Mutations in a minibinder against superoxide dismutase

Target, superoxide dismutase: MSKSTFEVHWGKHHRTYVNNLNNQIQGKDLESKSLEEIVKATWNGGSPSPEFNNAAQSWNHKFFWHSMKPGGGGEPSGELKSAIEKDFGSIEDFKKEFSTAGATQFGSGWAWLVKDGDKLKVIKTPNAETPLASGAGVPLLTMDVWEHAYYLDVQNRRPDYIKTFLGELVNWDAVAERFASA

Starting binder, 63 residues: MSSSSSSSSASSRRILEAYLDDVFPARLLYEKYKRRGDPEAAAEMRGELLKEIRELEEFLRSQ

Predicted starting complex, target first:
Amino acid sequence: MSKSTFEVHWGKHHRTYVNNLNNQIQGKDLESKSLEEIVKATWNGGSPSPEFNNAAQSWNHKFFWHSMKPGGGGEPSGELKSAIEKDFGSIEDFKKEFSTAGATQFGSGWAWLVKDGDKLKVIKTPNAETPLASGAGVPLLTMDVWEHAYYLDVQNRRPDYIKTFLGELVNWDAVAERFASA
Amino acid sequence: MSSSSSSSSASSRRILEAYLDDVFPARLLYEKYKRRGDPEAAAEMRGELLKEIRELEEFLRSQ
């Protein structure tokens, strides 16, 4: 990855969303709320308040980073593995469905693994939208498919980025912890 | 975050957490290129990691 490419898309987006949010909510009731509370409160049933994009992008990026680790990837284990196999057929079939969601999200957005009741599902969302707010399911894993995320792979191509994410980055222990609490 | 009792404390905590989190992507890429055996890319990412740590330190000093 070139240094100029990294500087354009790396390290600034999370802080920028949080700064913008803090400016929007200064002096308002939202200021004292947690980030999750702000995201949920500003979704407004699909008619988002002005603060939603910054709040949701702040939350989505934090969740995304905490979905990864150095030396990640591979496969889930334990109860999470069993649940994925039950609901998708196999780990490989899950990876195919998740990859397809990431590759086919038109424009910028996110791919997600969620728990909806007793069932695991793959969904995709545009822009800042998030299952945290919509209630489509409890988020377990996300992958950022905004163009800036592609710099996690030096080739800067969406299919190669998705392969790297699943093969080298996913923190399956974090996903399992979220699953157990869901 | 150590202090809080007001709405401004929540905002301060949010931005501090974002600075802490922004160190992670540079570390992630550094470790990835080390594992791939790409010392030139790893060295570039180590430079970015150190830059992010310096920005965090400057932020902390400004508080």
């Amino acid at each position: 990855m070139s240094k100029s490419t990294f500087e354009v898309h790396w390290g600034k987006h999370h802080r920028t969303y949080v700064n913008n949010l803090n400016n929007q909510i200064q002096g308002k009731d939202l200021e004292s709320k947690s980030l999750e509370e702000i995201v949920k409160a500003t979704w407004n049933g699909g008619s988002p308040s002005p603060e939603f994009n910054n709040a949701a992008q702040s939350w989505n990026h934090k969740f995304f980073w905490h979905s990864m680790k150095p030396g990640g990837g591979g496969e889930p284990s334990g109860e999470l593995k069993s649940a994925i196999e039950k609901d998708f057929g196999s780990i490989e079939d899950f990876k195919k469905e998740f990859s397809t969601a990431g590759a086919t999200q038109f424009g910028s957005g996110w791919a997600w693994l969620v728990k909806d009741g007793d069932k695991l599902k793959v969904i995709k969302t545009p822009n800042a939208e998030t299952p945290l707010a919509s209630g489509a399911g409890v988020p377990l894993l996300t992958m950022d498919v905004w163009e800036h995320a592609y710099y996690l792979d030096v080739q800067n191509r969406r299919p190669d980025y998705i392969k790297t994410f699943l093969g080298e980055l996913v923190n399956w222990d974090a996903v399992a912890e979220r699953f157990a609490s869901a | 975050m150590s202090s809080s009792s007001s709405s401004s404390s929540a905002s301060s905590r949010r931005i501090l957490e974002a600075y802490l989190d922004d160190v992670f992507p540079a570390r992630l890429l550094y470790e990835k290129y080390k594992r791939r055996g790409d010392p030139e890319a790893a060295a570039e990412m180590r430079g970015e990691l150190l830059k992010e740590i310096r920005e965090l330190e400057e932020f902390l000093r400004s508080q």

The binder's first helix lies across a mostly helical site, running from target Asn22 and Lys33, past Val18, Arg15 and Trp65, to Pro70 and Glu168. Its second helix adds salt bridges to target Arg15. All structures and effects on binding here are computed predictions, not laboratory measurements. Each round mutates the parent, the best design so far.

Round 1. Leucine goes in place of Arg14 and methionine in place of Glu31. Arg14 hydrogen-bonds to target Asn22 and the backbone of target Glu31 and Lys33; binder Glu31 rests on target Pro70. Predicted affinity falls sharply, and the parent stays. The methionine still meets Pro70, while the leucine trades the hydrogen bonds for contact with target Leu35, probably the costlier change.

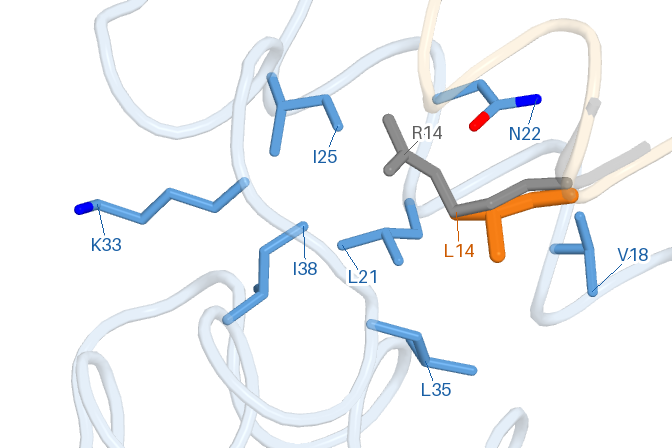
Leucine (orange) in place of Arg14 (gray), with target residues in blue, including Asn22, Lys33 and Leu35. Throughout, dashed lines are the polar contacts of just the one model drawn; the description keeps to bonds found in a majority of the models.

Round 2. Alanine goes in place of Pro25, which sits against target Trp10 and Trp65. Modelled binding improves, and this variant becomes the parent. Alanine keeps the Trp65 contact, binder Leu28 now reaches that ring too, and binder Ser11 and Arg36 gain hydrogen bonds, though Asp22 loses one. Proline cannot donate a backbone hydrogen bond, so removing it probably lets the helix settle better.

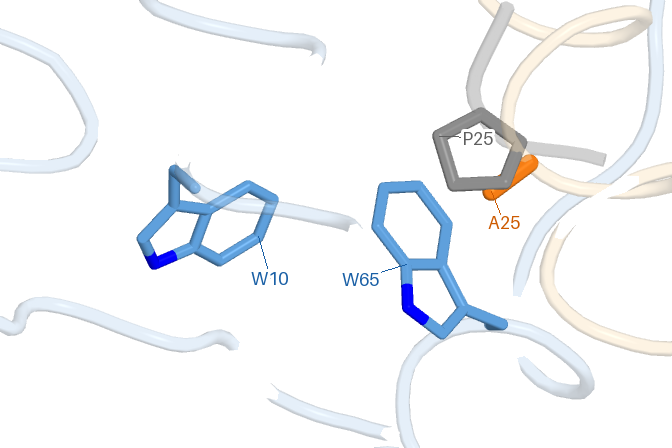
Alanine in place of Pro25, beside target Trp10 and Trp65.

Round 3. Asparagine goes in place of Ser11, which hydrogen-bonds to target Asn22 and Glu31, and leucine in place of Phe24, which lies against target Trp65. The computed verdict is detrimental, and both are dropped. Asparagine keeps the hydrogen bonds, and leucine touches target Trp65 and His66, so the contacts do not explain the loss.

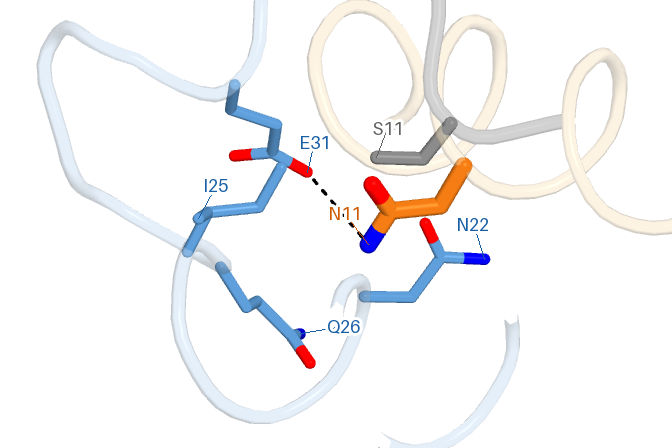
Asparagine in place of Ser11, near target Asn22 and Glu31.

Round 4. Isoleucine goes in place of Glu31, which touches target Pro70, and tyrosine in place of Glu44, which hydrogen-bonds to target Ser2 and Ser4. Predicted verdict: neutral, so the parent stays. Isoleucine still covers Pro70, and tyrosine leans on Ser4 without the hydrogen bonds. Neither carboxylate appears essential.

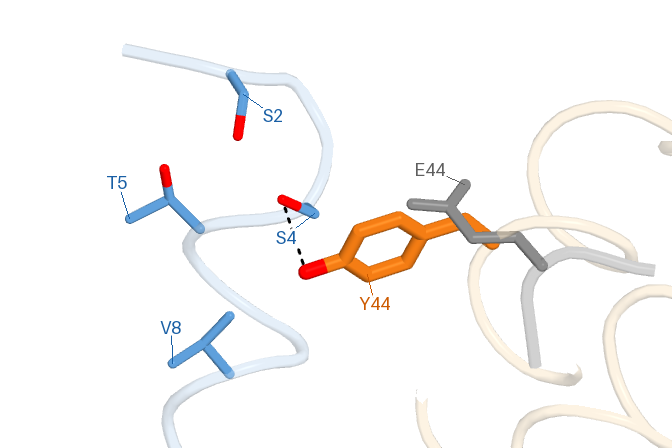
Tyrosine in place of Glu44, near target Ser2 and Ser4.

Round 5. Alanine goes in place of Tyr19, which lies against target Arg15, and threonine in place of Leu28, which nestles among target Trp65, Met68, Lys69, Pro70 and Leu169. Interaction is expected to be strongly disfavoured, and neither is kept. Both smaller residues only graze the target, and binder Ile15 and Arg35 also lose contacts. Lost packing is the likely cause, though each mutation's share is unknown.

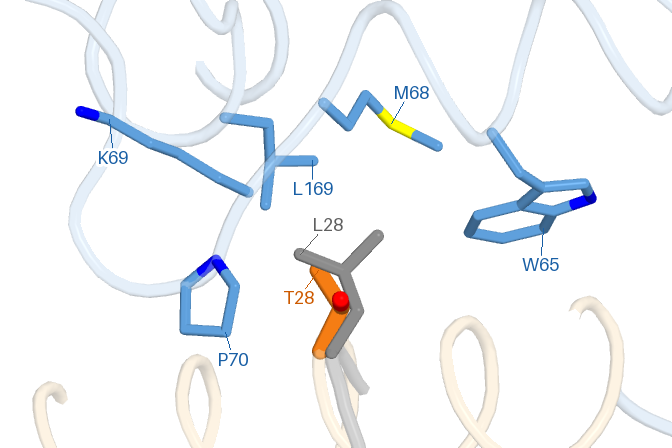
Threonine in place of Leu28, among target Trp65, Met68, Lys69, Pro70 and Leu169.

Round 6. Arginine goes in place of Ala18, which faces target Arg15 and Val18, and glutamine in place of Arg35, which lies over target Pro70 and Gly71. Modelling suggests a large loss of affinity; the parent stands. The variant cannot be placed reliably, so its contacts are unknown. A long cation beside target Arg15 could both crowd and repel it, but the glutamine may contribute too.

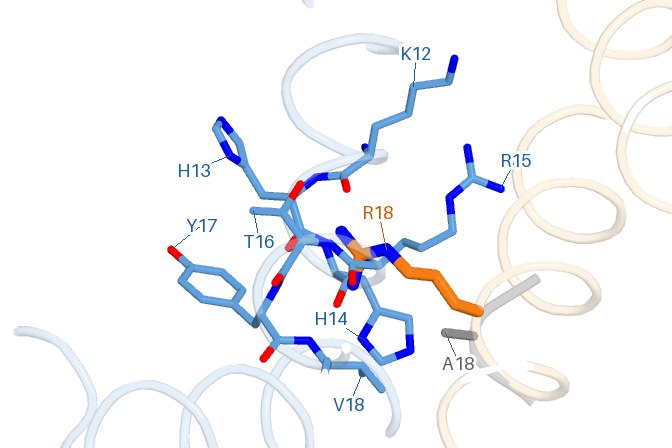
Arginine in place of Ala18, laid onto the parent's pose near target His14, Arg15 and Val18.

Round 7. Alanine goes in place of Leu28, whose side chain spans the target patch around Trp65, Met68 and Pro70. Predicted affinity falls steeply, and the mutation is discarded. No dependable bound arrangement emerges. This lone change suggests that the patch needs a sizeable hydrophobic side chain, consistent with the threonine in round 5.

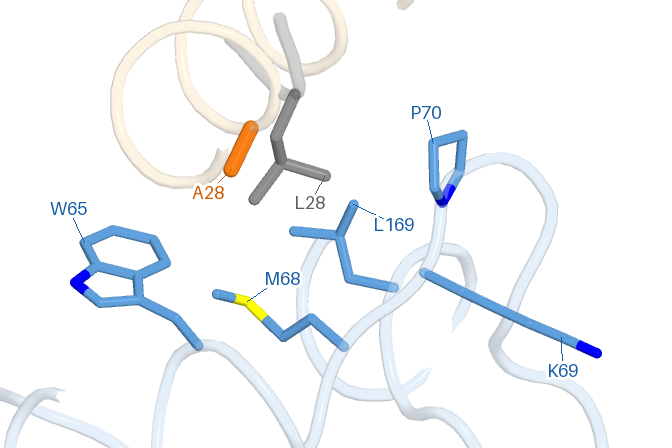
Alanine in place of Leu28, with target Trp65, Met68, Lys69, Pro70 and Leu169.

Round 8. Asparagine goes in place of Leu29, which touches target Glu7 in the parent, and glutamine in place of Glu44, the partner of target Ser2 and Ser4. Modelled binding holds steady, and the parent is retained. Neither new residue keeps a consistent contact, and binder Leu28 slips off target Leu169. These contacts seem to contribute little.

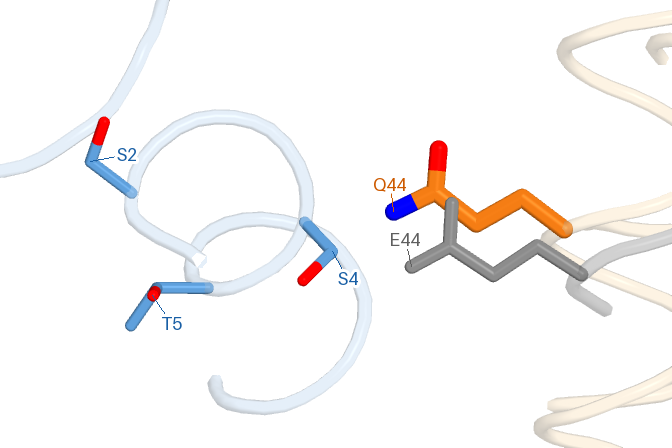
Glutamine in place of Glu44, near target Ser2, Ser4 and Thr5.

Round 9. Histidine goes in place of Arg14, which links target Asn22 with the backbone of target Glu31 and Lys33. The computed verdict is severely detrimental, so arginine stays. Histidine touches target Leu35 but makes none of those hydrogen bonds. Binder Ser11 also loses its bond to target Glu31, and binder Asp21 its salt bridge to target Lys62. Arginine's reach and multiple donors probably anchor this end of the helix as neither histidine nor leucine can.

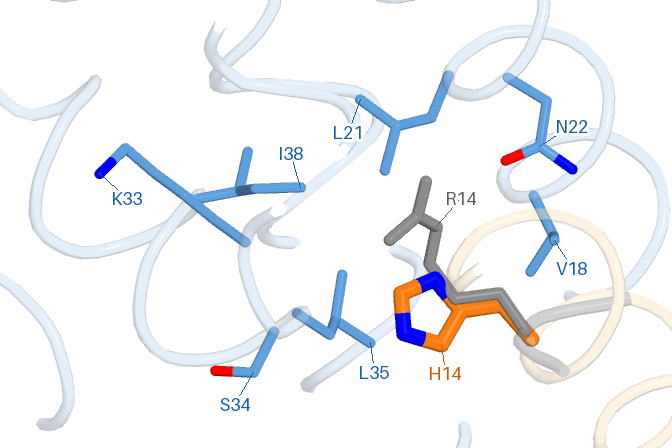
Histidine in place of Arg14, near target Asn22, Lys33 and Leu35.

Round 10. Isoleucine goes in place of Lys32, which forms a salt bridge with target Glu7, and leucine in place of Glu44, which bonds to target Ser2 and Ser4. Predicted verdict: loss, and neither is kept. Isoleucine meets target Thr164 and Leu169, leucine meets target Lys3 and Phe6, and some packing appears elsewhere. Polar contacts give way to nonpolar ones, but nothing singles out a cause.

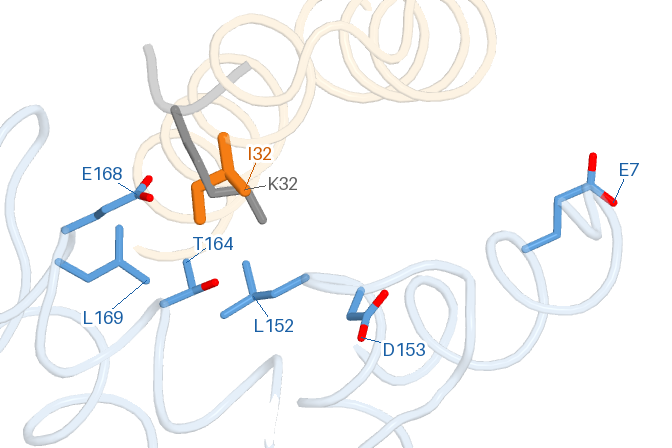
Isoleucine in place of Lys32, with target Glu7, Thr164 and Leu169.

Round 11. Leucine goes in place of Arg27, which has no lasting contact with the target. Interaction is expected to be unaffected, and the parent carries on. Leucine finds no partner either, so the position probably lies outside the working interface. Binder Leu28 again loses target Leu169 at no apparent cost.

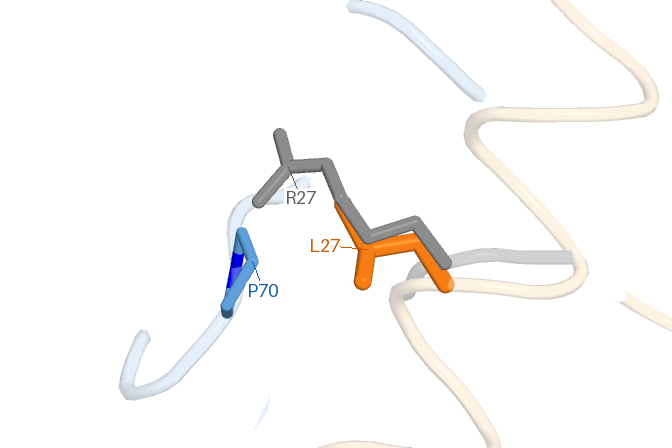
Leucine in place of Arg27, with target Pro70.

Round 12. Leucine goes in place of Arg14, the hydrogen-bond partner of target Asn22, Glu31 and Lys33, and proline in place of Phe24, which touches target Trp65. Modelling suggests a steep drop in affinity, and both are rejected. Leucine merely rests against Asn22, and proline holds no contact. Lost hydrogen bonds, lost aromatic packing and a disturbed helix may all contribute.

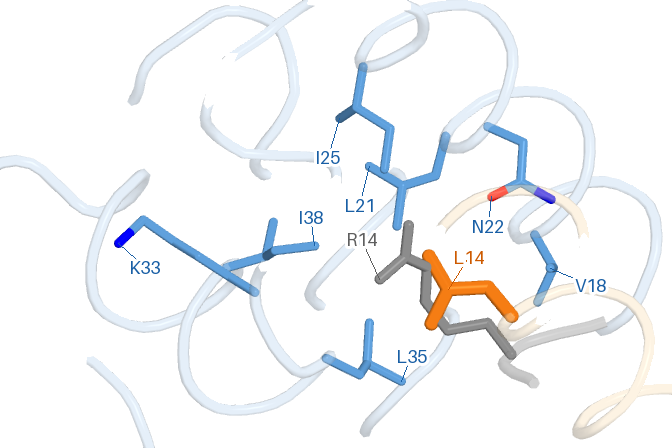
Leucine in place of Arg14, near target Asn22, Lys33 and Leu35.

Round 13. Lysine goes in place of Met45, which touches target Ser4 and Val8 from the second helix. Predicted affinity stays level, leaving the parent unchanged. Lysine only brushes target Leu152, so the methionine's packing appears dispensable.

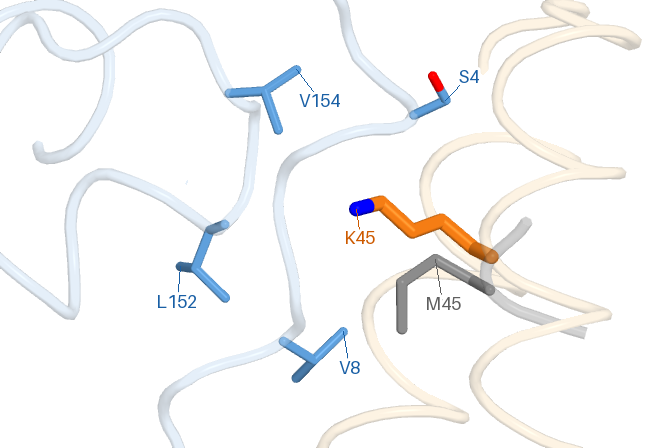
Lysine in place of Met45, near target Ser4, Val8 and Leu152.

Round 14. Methionine goes in place of Ile15, which contacts target Arg15, Val18 and Asn19, and histidine in place of Lys32, which pairs with target Glu7. Modelled binding improves, and both pass into the new parent. Methionine keeps Val18 and Asn19, while histidine gives up the salt bridge to lie against target Glu168 and Leu169. Binder Asp22 and Ala26 now reach target Trp10, and binder Phe24 reaches target His66, although some peripheral contacts lapse. The helix may sit better against these rings, but neither mutation can be credited alone.

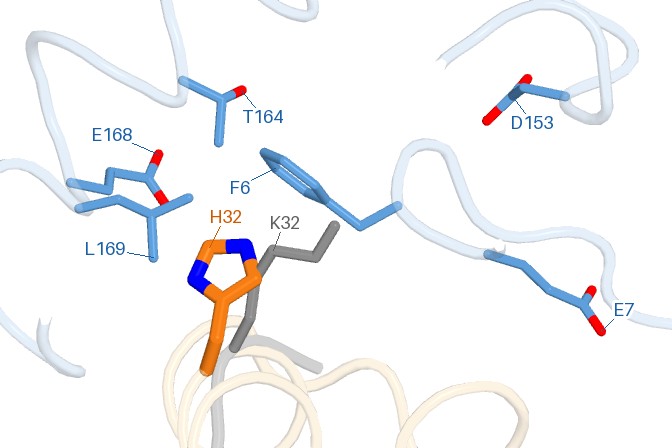
Histidine in place of Lys32, with target Glu7, Glu168 and Leu169.

Round 15. Aspartate goes in place of Glu55, which forms a salt bridge with target Arg15. The computed verdict is inconsequential, and glutamate stays. The shorter side chain keeps the bridge, suggesting that its exact length matters little.

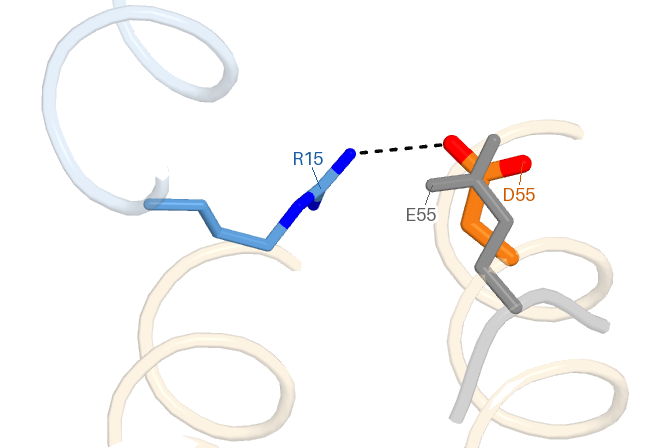
Aspartate in place of Glu55, beside target Arg15.

Round 16. Glutamate goes in place of Asp22, which touches target Trp10 and forms a salt bridge with target Arg15. Predicted verdict: neutral, so aspartate stays. Glutamate keeps the bridge, hydrogen-bonds to the Arg15 backbone, and exchanges Trp10 for target Gly11 and His14. The conserved charge pairing probably accounts for the tolerance.

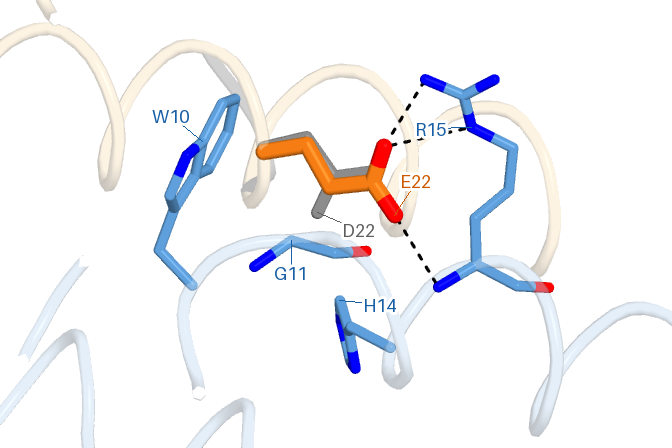
Glutamate in place of Asp22, among target Trp10, Gly11, His14 and Arg15.

The best design comes from round 14 and is predicted to bind far better than the start. It carries methionine in place of Ile15, alanine in place of Pro25 and histidine in place of Lys32.

Final binder: MSSSSSSSSASSRRMLEAYLDDVFAARLLYEHYKRRGDPEAAAEMRGELLKEIRELEEFLRSQ

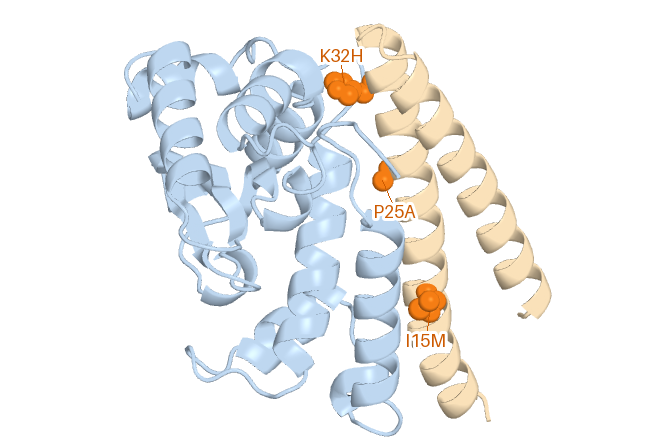
The final complex, with the target pale blue, the binder pale orange and the side chains that differ from the start as orange spheres.

Against this target, the predictions favour a regular helix with two main anchors. Binder position 14 calls for arginine, which hydrogen-bonds to target Asn22 and the backbone of target Glu31 and Lys33. Position 28 calls for a hydrophobic side chain such as leucine against target Trp65, Met68 and Pro70. Between them, alanine is preferred to proline at 25, facing the target's tryptophans. Methionine at 15 and histidine at 32 are favoured as a pair. Acidic residues at 22, 52 and 55 surround target Arg15, and either aspartate or glutamate serves at 22 and 55. Binder positions 27, 29, 31, 44 and 45 each accept some change with little predicted effect.

The predictions argue most clearly against removing the hydrogen bonds at 14 or shrinking the side chain at 28. On the weaker evidence of paired mutations, they also favour keeping position 18 small, retaining the aromatic rings at 19 and 24, and avoiding a new proline within the binding helix.